# Reshaping a helical minibinder against a Pseudoalteromonas antitoxin

An asparagine stands out in this binding site, a polar residue in a loop rich in aromatic side chains. The loop and the helices beside it belong to the target, an MbcA/ParS/Xre antitoxin family protein from Pseudoalteromonas. A 75-residue minibinder against this site was modified in rounds, each beginning from the best design so far. All structures and binding outcomes were computed, and none has been tested by experiment.

Target sequence: MTEKNNIKTSSPDFLCVVTSGTLSFKSSHLDEIKLIREGIKAEGVLELAKSLNWSIDYTAKALGTTSRTLRFFKNKPLNQKLSENAIEIARLSSFGIEYFNSIEAWGEWLNRPSFHFNALPPYCFLQSIRGRYLIKYIIQKLRFGFTA

Starting binder sequence: GPTPKERKLQRQIRRAQKNAEVYRKEAEEAEEEARRTGDPKVARKAQFDRAMHELFLMLVTILEGMLAEAERARQ

The predicted pose of the binder on its target:
Amino acid sequence: MTEKNNIKTSSPDFLCVVTSGTLSFKSSHLDEIKLIREGIKAEGVLELAKSLNWSIDYTAKALGTTSRTLRFFKNKPLNQKLSENAIEIARLSSFGIEYFNSIEAWGEWLNRPSFHFNALPPYCFLQSIRGRYLIKYIIQKLRFGFTA
Amino acid sequence: GPTPKERKLQRQIRRAQKNAEVYRKEAEEAEEEARRTGDPKVARKAQFDRAMHELFLMLVTILEGMLAEAERARQ
Repeated sequence: MTEKNNIKTSSPDFLCVVTSGTLSFKSSHLDEIKLIREGIKAEGVLELAKSLNWSIDYTAKALGTTSRTLRFFKNKPLNQKLSENAIEIARLSSFGIEYFNSIEAWGEWLNRPSFHFNALPPYCFLQSIRGRYLIKYIIQKLRFGFTA
Repeated sequence: GPTPKERKLQRQIRRAQKNAEVYRKEAEEAEEEARRTGDPKVARKAQFDRAMHELFLMLVTILEGMLAEAERARQ
């Protein structure tokens, strides 16, 4: 855990959290594809939510599902779409926390209406592949500027 | 008819389209001026305006996808 320079990077491995230890950021893409096809359990999603300080309702909306579905599938695999969304939100959150330097700042940024998101909170875009691409794109532009 | 969610998305799409058009016009004007003057400050403004135009076009596409999804869910 203790890599050199940056104690603020000691946040959890969110991929490990959401997959209940099955994957980590060191896992191969093939291992990830296999798990997505099998389905992650909703309990891993609930642990991710706890780590991010997100309510069950907030997390369900970010995944594009309902709290009822997450509770129903607590001990069962989620479908492939929801499993992939959960893994990608875990990756995106690691990326966002790296930029914003804390779980709290990441959450605050996600909830704050932003001109770059058409005056909507970035949170509204978490549930889709293109929405998550836009979030990552905007964070990179905030980091490096909007000009090529 | 359209739900409140769908109406909100329709308004958001119109807003994003307006912003895309504003930045398209700004980019074209700044690009033309940069060509005429060679001024690097104007060239940087042109690049920024073009990037913002492209961003709002991306937003239109995403919001249209959300609207289509909401319409399908209503069926």

In the starting model, the binder's first helix met the asparagine, target N118, through Q12 and R15. Its second helix supplied most of the interface, laying F48, M52, L55, F56, M58, L59, I62 and M66 across a largely nonpolar surface that included target F115, H116, F125, L134, Y137, I138 and F146.

## Round 1: R15L

Predicted binding strength for the R15L variant was higher than for the starting design. Binder R15, in helix 1, had rested against target N118, and leucine did the same. Leucine may provide that packing without bringing a flexible, charged group to the loop, although the unchanged contact does not itself explain the gain. R15L was carried forward.

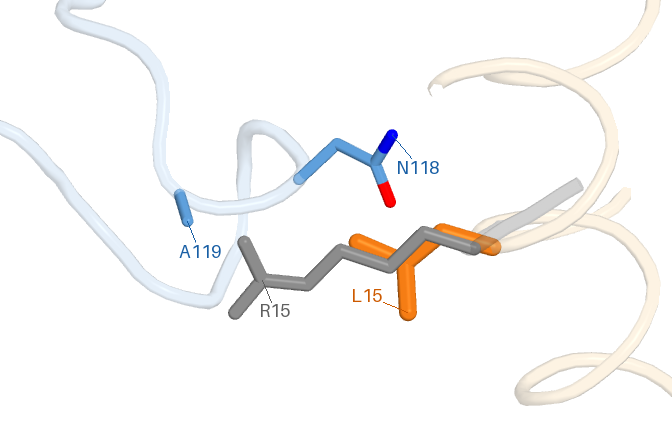
R15L beside target N118 and A119, with the old side chain in gray, the new one in orange and target residues in blue. Only one of the repeated predictions is pictured each time, with dashes for its possible hydrogen bonds; the text goes by what most predictions agree on, which may be fewer bonds.

## Round 2: K5E/T61E

Relative to the best design so far, K5E/T61E was predicted to be neutral for binding. Binder position 5, in helix 1, had no lasting contact with the target as either lysine or glutamate. In helix 2, T61 had leaned on target R130, and E61 formed a salt bridge with it. An exposed ion pair often returns little more than the cost of displacing water from its charges, which may have been the case here. Neither change was kept.

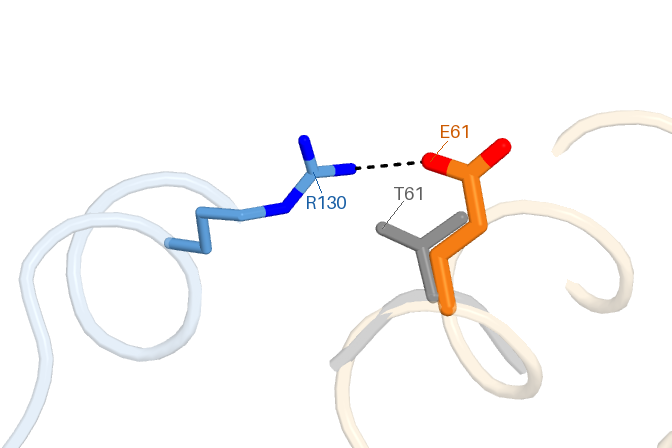
T61E shown with target R130.

## Round 3: I62V

In the model, I62V left complex formation essentially unaffected. Binder I62, in helix 2, lay against target F125, R130 and L134. Valine, also β-branched but one carbon smaller, preserved these contacts and added target G131. Elsewhere, binder A51 settled against target F146, while binder Y23 parted from target F115. The site apparently accommodated either side chain, and isoleucine stayed.

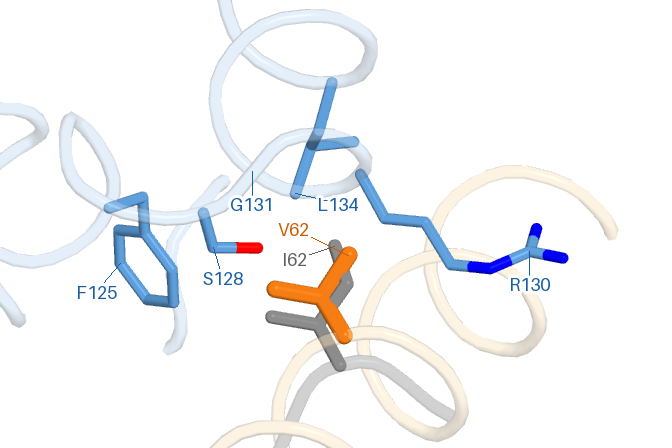
I62V among target F125, S128, R130, G131 and L134.

## Round 4: A51Y/L55V

The A51Y/L55V variant was expected to bind the target far more tightly than the best design so far. The two positions lie one turn apart on binder helix 2. A51 had only grazed target Y137 and F146, whereas tyrosine packed against target H116, Y137, K141 and F146 and hydrogen-bonded to H116. Binder V55 retained the leucine's contacts with target H116 and I138 and also reached L134 and Y137.

Along the same helix, E54 gained a hydrogen bond to target Y137, M58 met target L134, and I62 met target G131. A plausible reading is that the tyrosine filled a vacant space while the shorter valine let the helix seat more closely. Because the changes came together, their shares of the gain could not be separated. Both were carried forward.

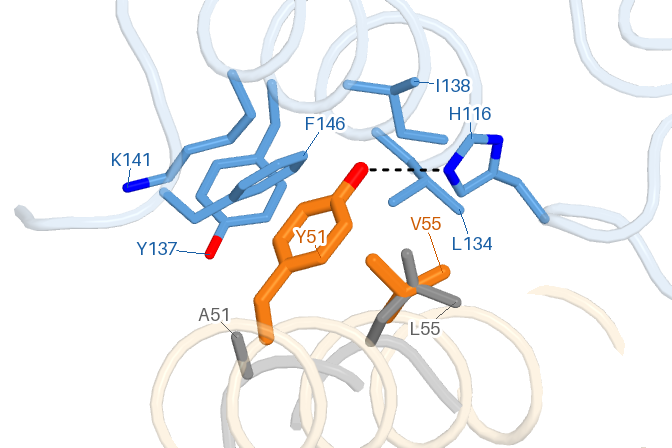
A51Y/L55V with target H116, L134, Y137, I138, K141 and F146.

## Round 5: Q12N

The Q12N variant's computed affinity for the target decreased. Binder Q12, in helix 1, had hydrogen-bonded to target N118 through both backbone and side chain, and had touched target L120. With asparagine, only the backbone bond survived. Asparagine carries the same amide on an arm one methylene shorter, so insufficient reach was the likely cause. Glutamine was retained.

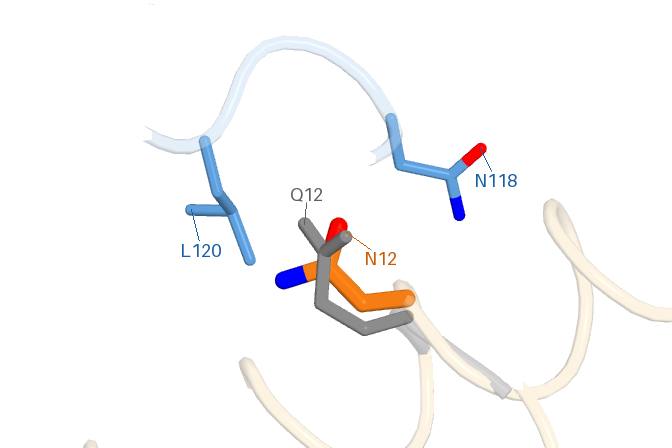
Q12N beside target N118 and L120.

## Round 6: E54Q

Modelled binding strength for the E54Q variant seemed level with that of the best design so far. Binder E54, in helix 2, had accepted a hydrogen bond from target Y137. Glutamine simply lay against that residue, and binder F56 picked up a contact with target F115. Either the hydrogen bond was worth little or the new packing made up for it. The change was not adopted.

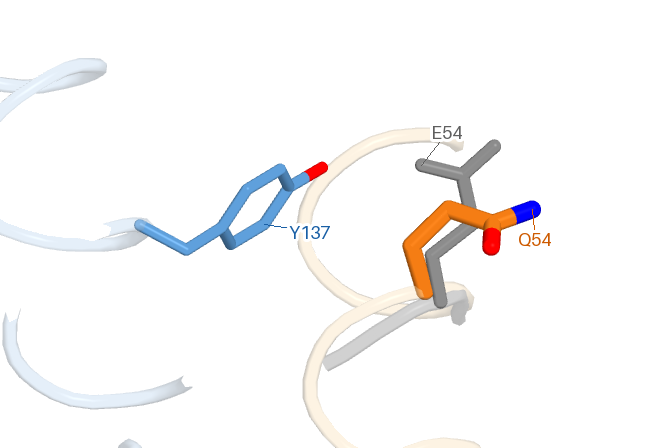
E54Q next to target Y137.

## Round 7: Q47K/G65D

Q47K/G65D was predicted to be neutral for binding, relative to the best design so far. Neither original residue, both in binder helix 2, had engaged the target consistently. K47 merely brushed target F146, while D65 formed a salt bridge with target R130. The bridge may have been weak, or its benefit may have been offset by the lysine. The pair was set aside.

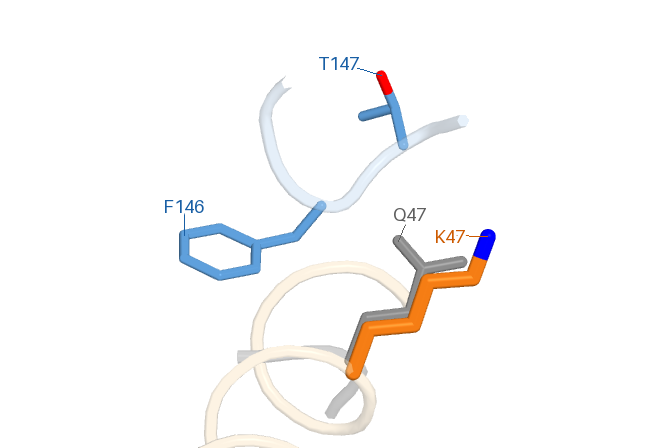
Q47K near target F146 and T147.

## Round 8: Q12N/A16Y

According to the prediction, Q12N/A16Y strongly disfavored complex formation. In binder helix 1, Q12 had hydrogen-bonded to target N118, and A16 had just skimmed it. The variant could not be placed reliably on the target, so its contacts were unknown. Q12N had already been unfavorable alone, and the larger loss here suggests that a bulky tyrosine also crowded the loop. Both changes were discarded.

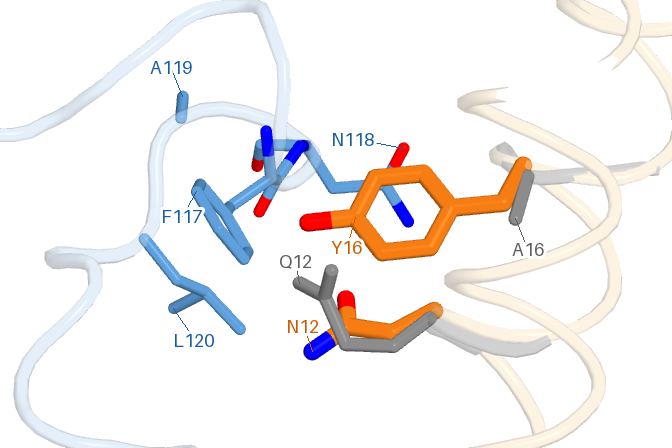
Q12N/A16Y laid onto the earlier design's pose, with target F117, N118, A119 and L120.

## Round 9: V55R

Compared with the best design so far, the V55R variant was expected to bind far more weakly. Binder V55 sat in the middle of the interface, among target H116, L134, Y137 and I138. No dependable bound arrangement emerged with arginine. Its long side chain probably lacked room, and its charge would be poorly solvated among these mostly nonpolar neighbors. Valine remained.

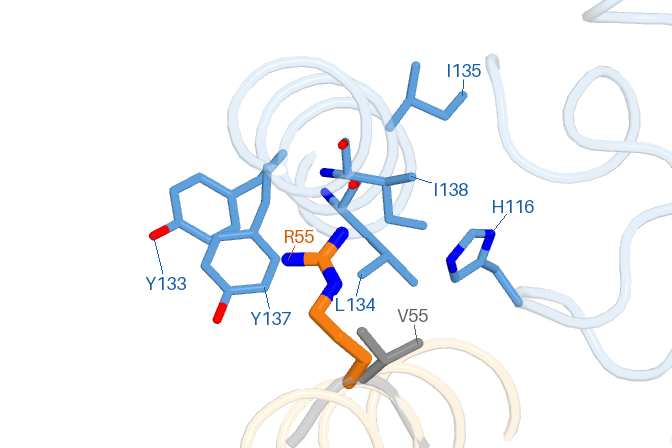
V55R superimposed on the earlier design's pose, with target H116, L134, Y137 and I138 among the residues drawn.

## Round 10: I62Q/M66H

The I62Q/M66H variant's predicted affinity fell sharply. On successive turns of binder helix 2, I62 and M66 had both covered target F125, and I62 had also touched target R130, G131 and L134. The variant's binding geometry was too uncertain to interpret. More polar side chains presumably made poorer partners for the phenyl ring, though the loss could not be assigned to either one. Neither was kept.

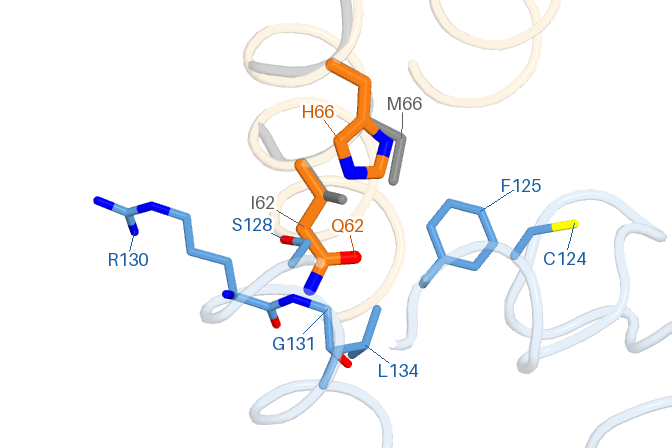
I62Q/M66H laid onto the earlier design's pose, with target C124, F125, S128, R130, G131 and L134.

## Round 11: L15R/Y51P

Computed binding strength for the L15R/Y51P variant was far lower than for the best design so far. Binder R15 still lay on target N118, but it reversed the favorable change of round 1. Binder P51 kept only the contact with target F146, giving up the tyrosine's hydrogen bond and its packing against H116, Y137 and K141.

Binder V55, I62 and L63 also lost touch with target H116, G131 and F125, respectively. Proline lacks the backbone amide hydrogen that a regular helix needs, so a distortion of helix 2 could explain losses so far from the change. The variant was dropped.

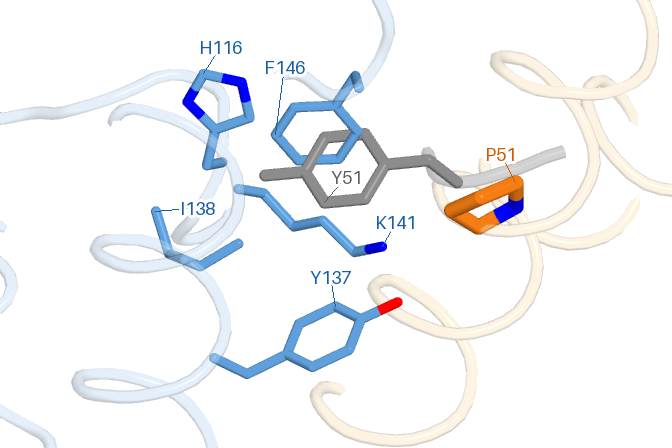
Y51P with target H116, Y137, I138, K141 and F146.

## Round 12: V55Y

Relative to the best design so far, V55Y was predicted to be highly detrimental to binding. Binder Y55 touched the same target residues as valine and even added a hydrogen bond to the backbone of target H116. However, binder Y51 lost its hydrogen bond to H116 and its packing against H116 and Y137, hydrogen-bonding to target Y137 instead. The new ring appears to have displaced its neighbor, which shows why a side chain cannot be judged by its own contacts alone. V55 was retained.

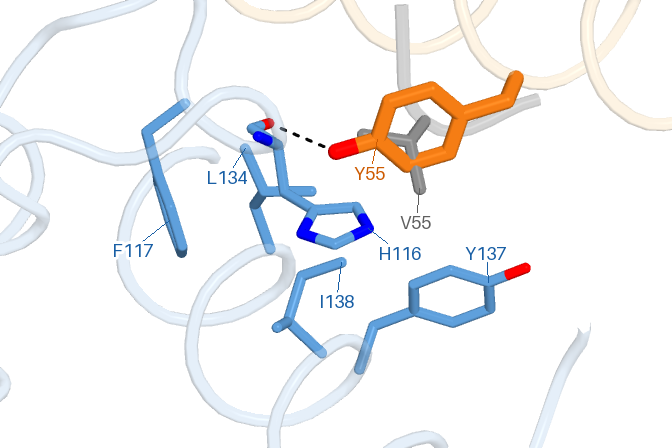
V55Y among target H116, F117, L134, Y137 and I138.

## Round 13: L15D/V55L

In the model, L15D/V55L heavily disfavored complex formation. Binder D15 scarcely reached target N118, against which leucine had packed. Binder L55 contacted target H116 and I138 but no longer L134 or Y137. The hydrogen bonds from binder Y51 to target H116 and from binder E54 to target Y137 disappeared, as did the contact of binder M52 with H116. This fitted the idea that valine lets helix 2 seat closely, although the aspartate may also have contributed to the loss. Both changes were rejected.

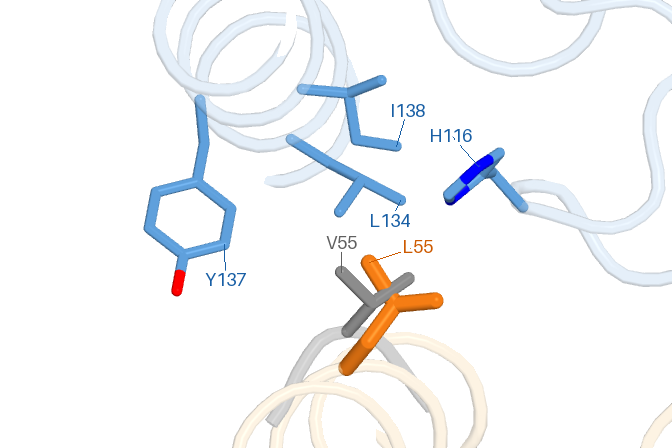
V55L with target H116, L134, Y137 and I138.

## Round 14: Y51W/I62K

The Y51W/I62K variant was expected to bind much more weakly than the best design so far. No trustworthy model of its complex was obtained, so any explanation rests on the old contacts. Tryptophan is larger than binder Y51 and lacks its hydroxyl for bonding to target H116. Lysine would bring a charge to where binder I62 had met target F125 and L134. Either or both could have been responsible, and neither was carried forward.

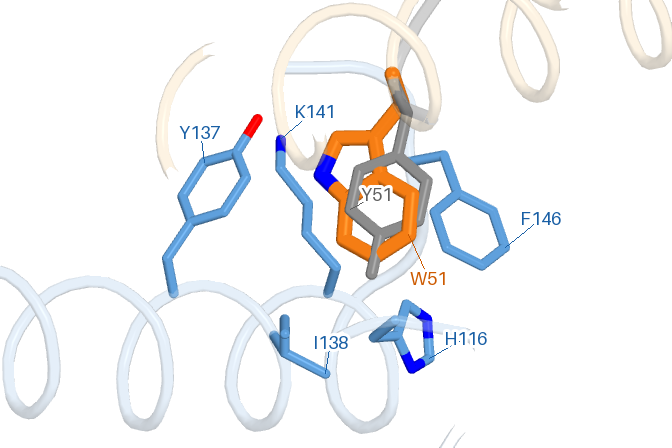
Y51W superimposed on the earlier design's pose, with target H116, Y137, I138, K141 and F146.

## Round 15: I62V/G65D

The I62V/G65D variant's predicted affinity for the target increased. Binder V62 stayed against target F125, R130 and G131 but let go of L134. Binder D65 formed a salt bridge with R130, where glycine had made no lasting contact. Binder T61 moved off R130, binder F56 met target H116, and binder E69 gained a salt bridge with target K81.

I62V had been neutral in an earlier background, as had G65D when paired with Q47K. Perhaps the smaller valine let this end of helix 2 settle where its acidic residues paired better with the target, but these comparisons did not establish such cooperation. Both changes were carried forward.

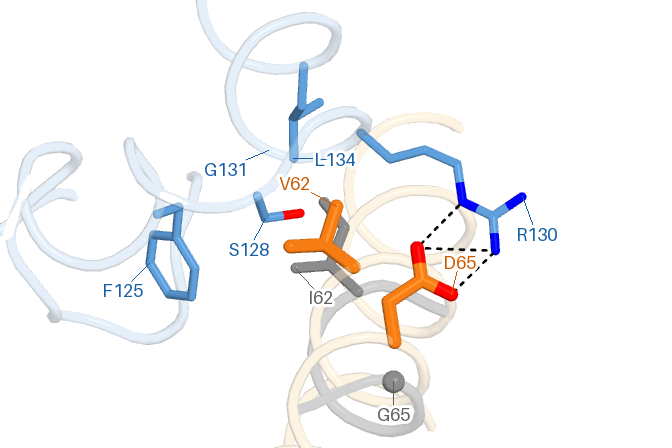
I62V/G65D with target F125, S128, R130, G131 and L134.

## Round 16: Y51S/L63F

Predicted binding strength for the Y51S/L63F variant was lower than for the best design so far. Binder S51 hydrogen-bonded to target K141 and touched F146, but did not reach H116 or Y137. Binder F63 kept the leucine's contact with target F125 and extended to N118 and L120. Meanwhile, binder N19 lost its hydrogen bond to N118, binder F56 shifted from target H116 to F115, and binder M52 met F146. Removal of the tyrosine ring, crowding near N118, or both may have outweighed the new contacts. Neither change was kept.

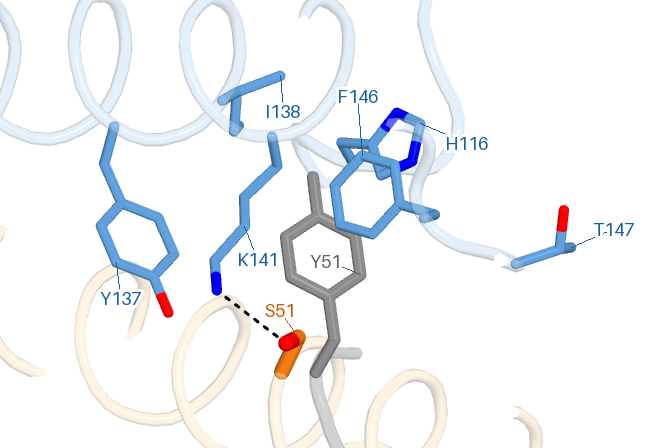
Y51S with target H116, Y137, I138, K141, F146 and T147.

## The final design

The best design overall came from round 15. It carried R15L/A51Y/L55V/I62V/G65D, had a confidently modelled interface, and was predicted to bind far better than the starting design.

Final binder sequence: GPTPKERKLQRQIRLAQKNAEVYRKEAEEAEEEARRTGDPKVARKAQFDRYMHEVFLMLVTVLEDMLAEAERARQ

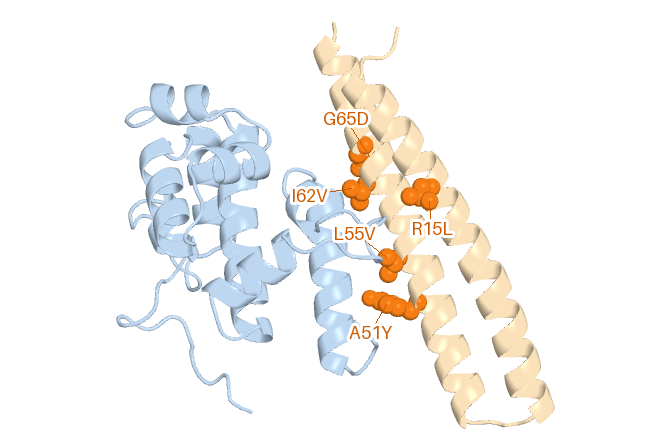
The whole final complex, with the target in pale blue, the binder in pale orange and side chains that differ from the start as orange spheres.

## What this target wants from a binder

The predictions favored a closely fitted, mostly nonpolar face on binder helix 2. At its center, they preferred tyrosine at position 51, lying among target H116, Y137, K141 and F146, together with a compact valine at 55. Farther along, binder L59, L63, M66 and a β-branched aliphatic residue at 62 covered target F125. On helix 1, the favored partners for target N118 were leucine at 15 and glutamine at 12, whose amide was long enough to hydrogen-bond.

Charge was best accommodated at the rim, where binder D65 and E69 paired with target R130 and K81, although a new salt bridge did not always improve predicted binding. The predictions argued against arginine or tyrosine at binder position 55 and a shorter amide at 12. With less certainty, because the changes came in pairs, they also argued against replacing Y51, adding bulk at 16, and placing polar or charged side chains at 62 or 66.